Student: Here are the target, a HicB-like antitoxin domain from the Parcubacteria group, and a 92-residue minibinder.

Target: MLSFVKVLNYTVKVHTAEEGGFWAEVPALPGCFTQGETIEEIAAMAKEAIECYIASLAKDGIRAPVEKKLKKQRSFFMPVEVRIRQFA

Starting binder: MSVVEEGRRILEDVKALIENGKNPKNALKHEEVPENPDPEERRTILRIIKRNLNIQLVQSKRLGEKYGKEEEYREFAEIIEEAIEVIEKALA

Folding the sequences together gives this model.
Amino acid sequence: MLSFVKVLNYTVKVHTAEEGGFWAEVPALPGCFTQGETIEEIAAMAKEAIECYIASLAKDGIRAPVEKKLKKQRSFFMPVEVRIRQFA
Amino acid sequence: MSVVEEGRRILEDVKALIENGKNPKNALKHEEVPENPDPEERRTILRIIKRNLNIQLVQSKRLGEKYGKEEEYREFAEIIEEAIEVIEKALA
């Protein structure tokens, strides 16, 4: 079985939490969100959450969604690069 | 809001979606959710929620260890496991 790496890019929308810390959602992946105590952690946690989300979709035979063009907003956006292993 | 309180709201949202079709804002955290989902939309939403809850379950152990909040994140994980079980029963 051959495998190769595919690179995907997703935008992450970051929010401050009232009690401190951050939470983040992924507009292209409904229900994919994570939380963290610092901005650096949010980036790491979001990457892992996206990877797990896409792996779960693959187990259901669903391809990773392609991110649509996002309109500029006043929200804090953070680009995230995700590498996935695919089998031919 | 504490992590445990967030977990409880997620569980409540899951139950309300199953029982009453109520929009699960806390469990889904996504702006484009049908306000009054039909039964098949509810099943799709529940699968999406379960997917993220499994991810949060994995992340919660590491966050608890990293920040010295093991008990708080363990309680959160227990609530999330309950939410997953409720979803699995509803989808069975």

How does the binder sit?

Tutor: Its helix 2 lies along a target helix, from E41 to D60, and a neighbouring strand carrying F33 and T34. A binder loop reaches target W23, P30 and G31. All structures and binding outcomes here are computational predictions, not experimental measurements.

Student: Binder Q59 hydrogen-bonds to target T34, E48 and the backbone of M45, and rests against M45. What does Q59->W do?

Tutor: The mutant ranks worse and has no reliable docked position. Tryptophan is probably too bulky here and cannot reproduce the amide's hydrogen bonds.

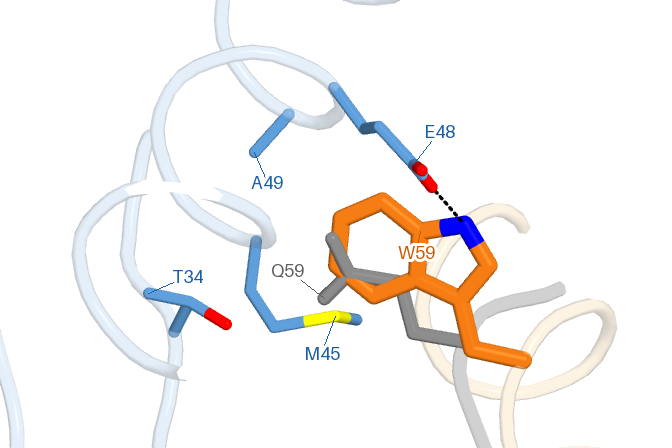
Q59->W near target T34, M45, E48 and A49, with the old side chain gray, the new one orange and target residues blue. The close-ups each come from a single predicted structure, whose polar contacts are dashed; the description keeps to bonds found in a majority of the models.

Student: Next is R51->H/K69->H. R51 lies against target Y53, S56 and L57, hydrogen-bonds to S56 and forms a salt bridge with D60. K69 only grazes target E37.

Tutor: The pair is predicted to be deleterious, and its placement is uncertain. Histidine at 51, shorter and mostly uncharged, may fail to pair with D60, though the changes cannot be separated.

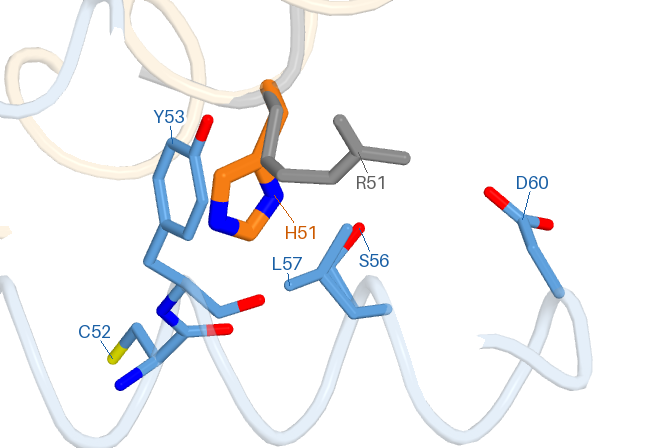
R51->H, laid onto the parent pose, near target Y53, S56, L57 and D60.

Student: Binder I55 nestles against target A49, C52 and Y53. How about I55->F?

Tutor: It is predicted to bind more weakly, with no trustworthy pose. The patch is hydrophobic, but a rigid ring may not fit it.

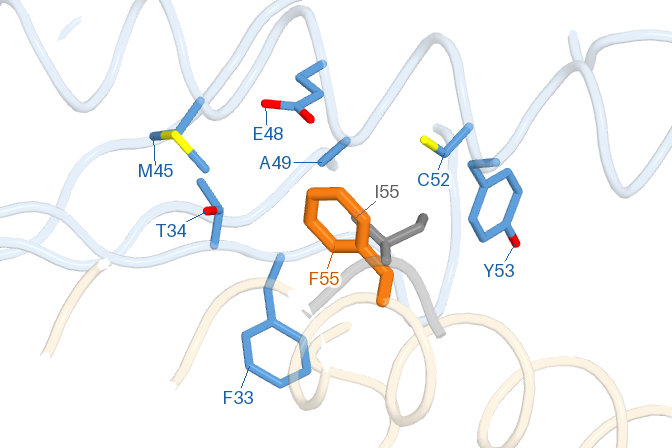
I55->F among target F33, A49, C52 and Y53.

Student: And Q59->S, replacing the glutamine that links target T34, M45 and E48?

Tutor: The modelled interaction gets weaker, and the docking is unresolved. Serine is polar but presumably too short to span those partners.

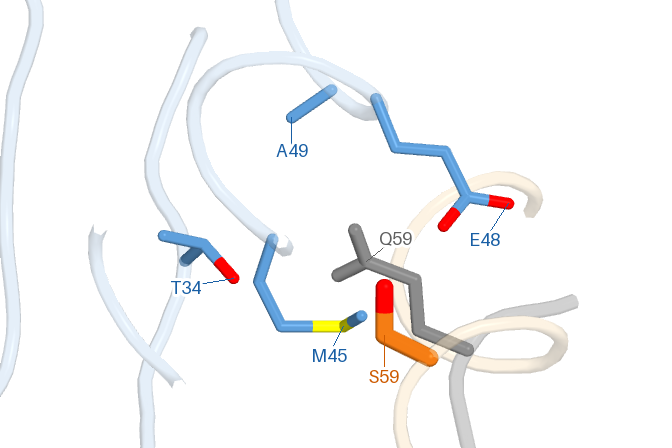
Q59->S near target T34, M45 and E48.

Student: What about I55->S, at the contact with target A49, C52 and Y53?

Tutor: This ranks worse too, without a dependable arrangement. A small hydroxyl side chain likely leaves that nonpolar patch poorly covered.

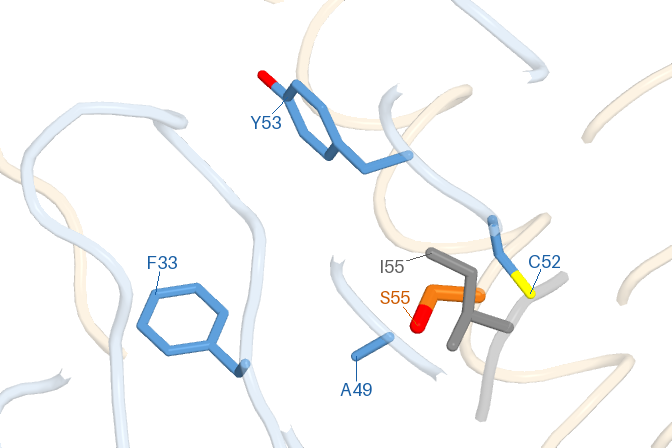
I55->S beside target A49, C52 and Y53.

Student: Binder L63 leans on target M45. What happens with L63->Y?

Tutor: It is predicted to bind much more tightly and becomes the parent sequence. Tyrosine keeps M45, adds packing against target Q35 and hydrogen-bonds to its backbone. The pose also shifts: binder H30 takes over target W23 and F33 from K29, and binder E31 hydrogen-bonds to the target G31 backbone. The gain could owe as much to this reseating as to tyrosine's own contacts.

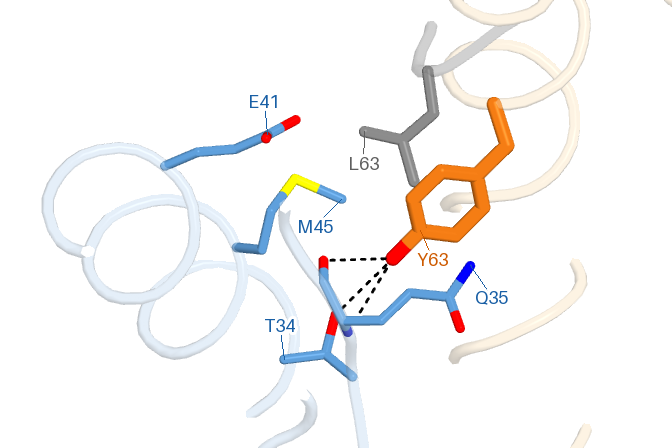
L63->Y near target T34, Q35 and M45.

Student: On that parent, consider N52->Q/Q59->R. N52 touches target G31 and hydrogen-bonds to its backbone, while Q59 still links T34, M45 and E48.

Tutor: The mutant ranks far worse. Q52 keeps G31 and adds target F33, and R59 keeps its partners, now with a salt bridge to E48. Binder Y63 loses its bond to Q35, so the longer side chains may disturb their neighbours, but the contacts hardly explain so large a drop.

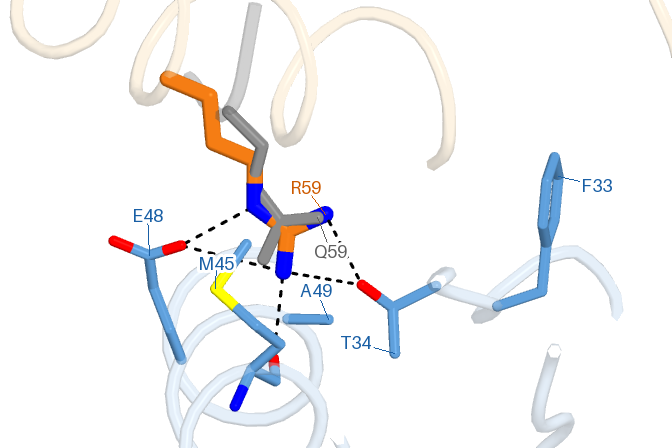
Q59->R near target T34, M45 and E48.

Student: Binder H30 sits against target W23 and F33. How does H30->Y fare?

Tutor: Predicted binding is weaker. Tyrosine keeps W23 but loses F33, and binder E31 loses its hydrogen bond to target G31. The larger ring perhaps displaces the loop.

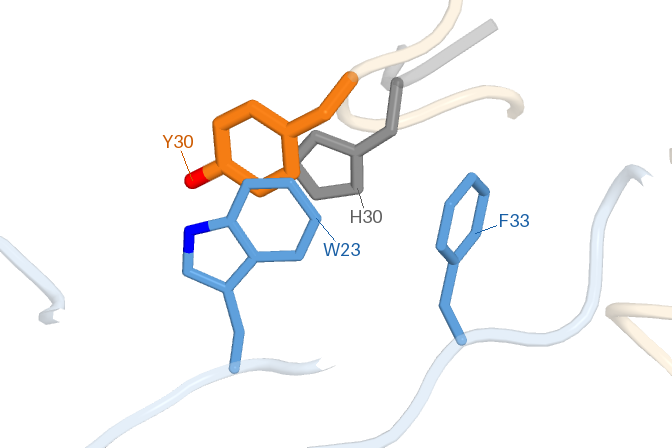
H30->Y beside target W23 and F33.

Student: N54->P changes a binder residue that just brushes target C52 and S56.

Tutor: It is predicted to be strongly deleterious. Proline makes no lasting target contact, the pose shifts, and binder E31, Y63 and Y67 lose hydrogen bonds to the target. Lacking a backbone NH, proline probably distorts helix 2.

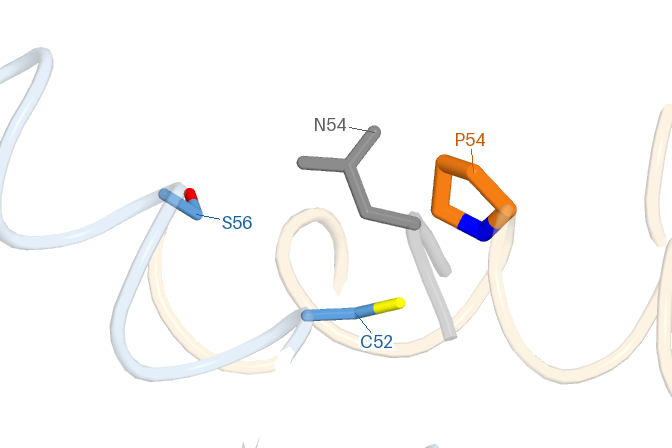
N54->P near target C52 and S56.

Student: In this parent, R51 lies on target Y53 and L57 and pairs with D60. What does R51->K give?

Tutor: The modelled interaction gets much weaker, and no convincing pose emerges. Positive charge alone seems insufficient; arginine's reach and flat guanidinium group may both matter.

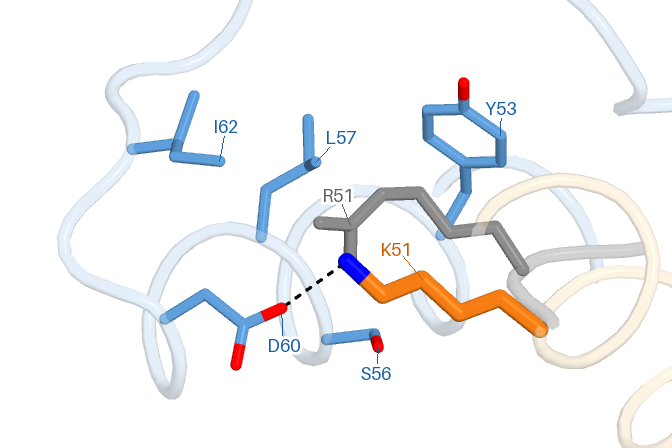
R51->K near target Y53, L57 and D60.

Student: Y63 contacts target Q35 and M45 and bonds to the Q35 backbone. What about Y63->N?

Tutor: It ranks about the same, so the parent stays. Asparagine scarcely reaches M45, which suggests that neither the ring nor its hydrogen bond is essential. The contacts leave the earlier gain over leucine unexplained.

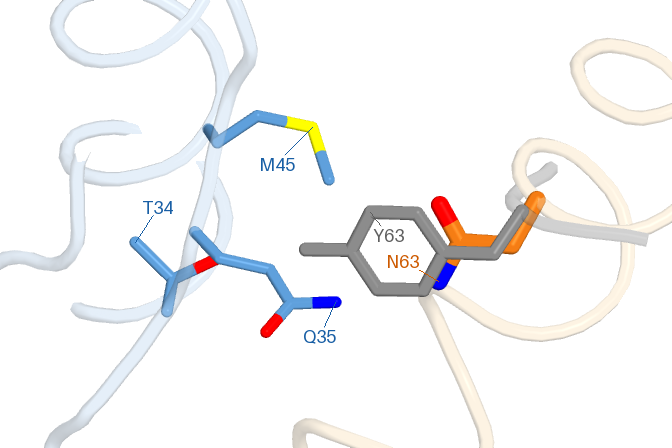
Y63->N near target Q35 and M45.

Student: R51->M/N52->F replaces the partner of target Y53, L57 and D60 along with the partner of target G31. How does it do?

Tutor: It is predicted to bind more weakly. M51 covers target Y53, S56 and L57 but cannot form the salt bridge. F52 meets target F33 instead of bonding to G31, and binder I55 loses Y53. The added packing apparently fails to compensate, though neither change can be singled out.

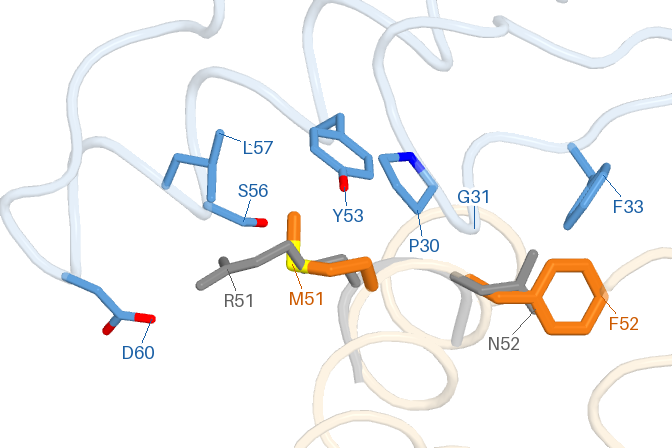
R51->M/N52->F near target G31, F33, Y53, L57 and D60.

Student: And R51->D, again at the contact with target Y53, L57 and D60?

Tutor: That ranks far worse, and the binder cannot be placed with confidence. Aspartate is short and would likely repel D60.

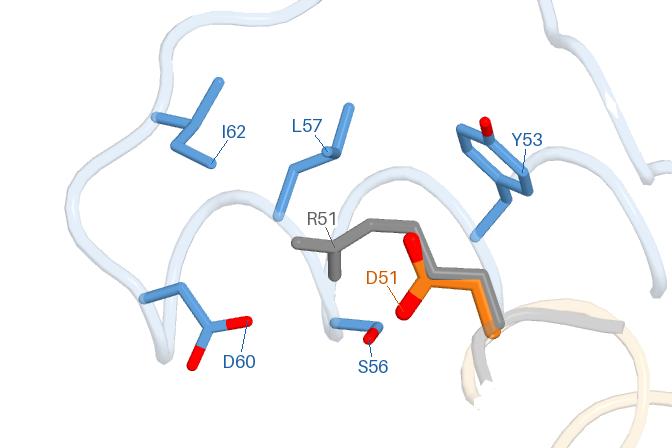
R51->D, laid onto the parent pose, near target Y53, L57 and D60.

Student: Y63->F removes the hydroxyl from the ring lying on target Q35 and M45. What follows?

Tutor: The change is predicted to be neutral and is not kept. Phenylalanine retains both packing contacts without the backbone hydrogen bond, so that bond again looks dispensable.

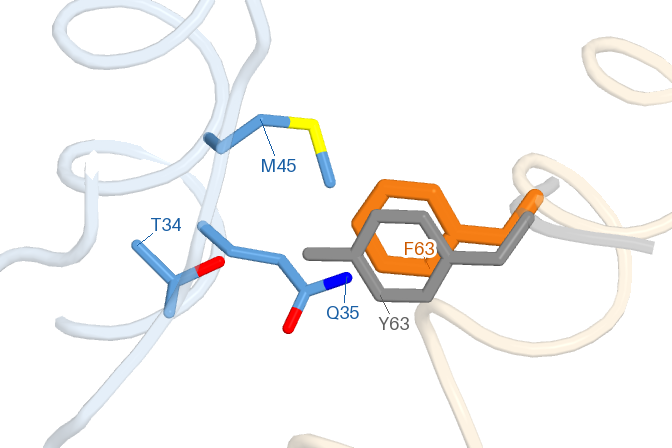
Y63->F against target Q35 and M45.

Student: Now I48->V/Q59->R. Binder I48 touches target P30, and Q59 bonds to target T34, M45 and E48.

Tutor: Predicted binding is much weaker. The binder docks differently, with V48 against target Y53. R59 bonds to T34 and pairs with E48 but lacks the bond to the M45 backbone. Both mutants containing R59 fare badly, which casts suspicion on it, although neither tests it alone.

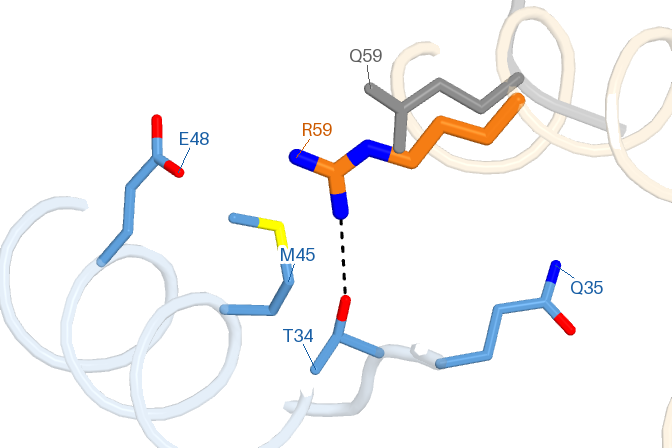
Q59->R near target T34, M45 and E48, with the old binder laid onto the new pose.

Student: What of I55->V/R62->K? I55 now touches target C32, A49, C52 and Y53, while R62 rests on target M45 and pairs with E48.

Tutor: The modelled interaction is essentially unchanged, and the parent stays. Valine loses C32 but keeps the rest, and lysine retains M45 and the salt bridge. Similar chemistry seems to suffice at both sites.

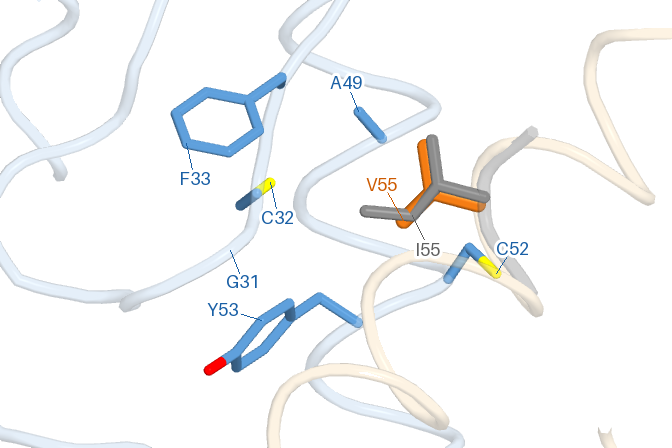
I55->V beside target C32, A49, C52 and Y53.

Student: In E31->L/N52->S, both old binder residues hydrogen-bond to the target G31 backbone. E31 also contacts target P30 and F33, and N52 touches G31 itself.

Tutor: This ranks better and becomes the parent sequence. L31 only skims F33, while S52 keeps the G31 contacts. Binder V58 gains target C52, and binder K66 pairs with target E37. A smaller residue at 52 may let the helix settle, or removing a negative charge may suit this acidic surface; the pair does not tell us which.

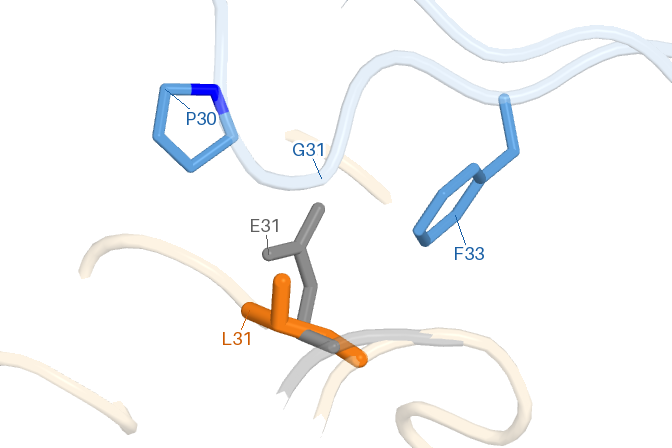
E31->L near target P30, G31 and F33.

Student: From there, how does L28->A/I55->W fare? L28 has only a glancing contact with target F33, and I55 sits on target C32, A49, C52 and Y53.

Tutor: It is predicted to bind far more weakly. A28 makes no persistent target contact. W55 bonds to the target F33 backbone and spreads over T34, M45, E48, A49 and C52, but binder S52 loses G31 and V58 loses C52. The indole may wedge the surfaces apart, consistent with the phenylalanine result, though A28 could contribute.

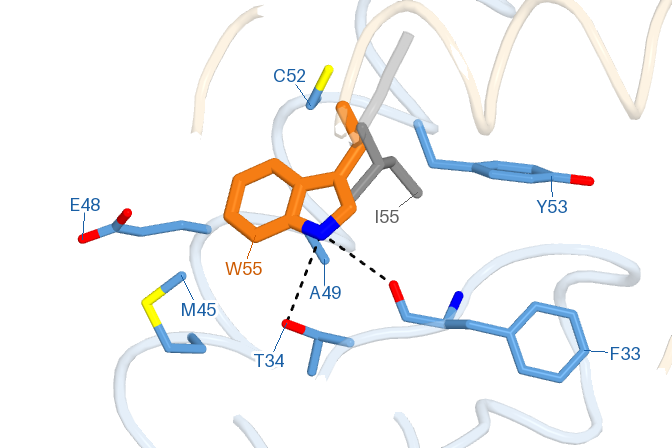
I55->W among target F33, T34, M45, E48, A49 and C52.

Student: Which design is best overall?

Tutor: The one carrying E31->L/N52->S/L63->Y. It ranks far better than the start, and its interface is predicted with confidence.

Final binder: MSVVEEGRRILEDVKALIENGKNPKNALKHLEVPENPDPEERRTILRIIKRSLNIQLVQSKRYGEKYGKEEEYREFAEIIEEAIEVIEKALA

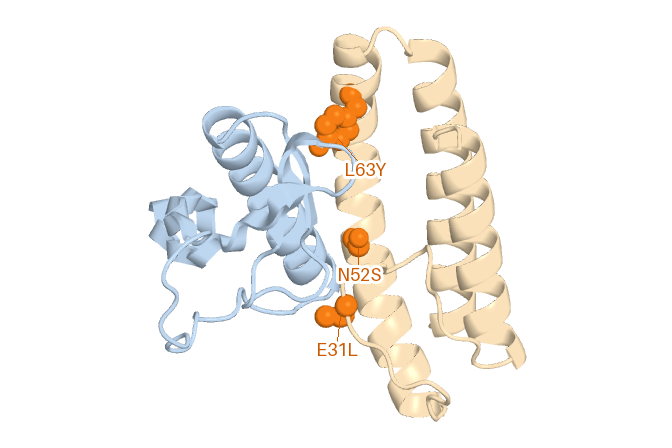
The final complex, with the target pale blue, the binder pale orange and side chains that differ from the start as orange spheres.

Student: So what does this target want from a binder?

Tutor: The predictions favor an unbroken helix 2 with arginine at 51, covering target Y53 and L57 and pairing with D60. Position 55 suits a branched aliphatic residue, isoleucine or probably valine, against target A49, C52 and Y53. Glutamine at 59 ties together target T34, M45 and E48. Positive side chains at 50, 62 and 66 face the target's acidic residues.

At 63, tyrosine, phenylalanine and asparagine rank alike, with leucine well behind. Near target G31 and F33, the models favor histidine over tyrosine at 30, and leucine at 31 together with serine at 52. They argue against proline at 54, aromatic rings or serine at 55, and replacing R51 or Q59, even when a substitute offers new contacts.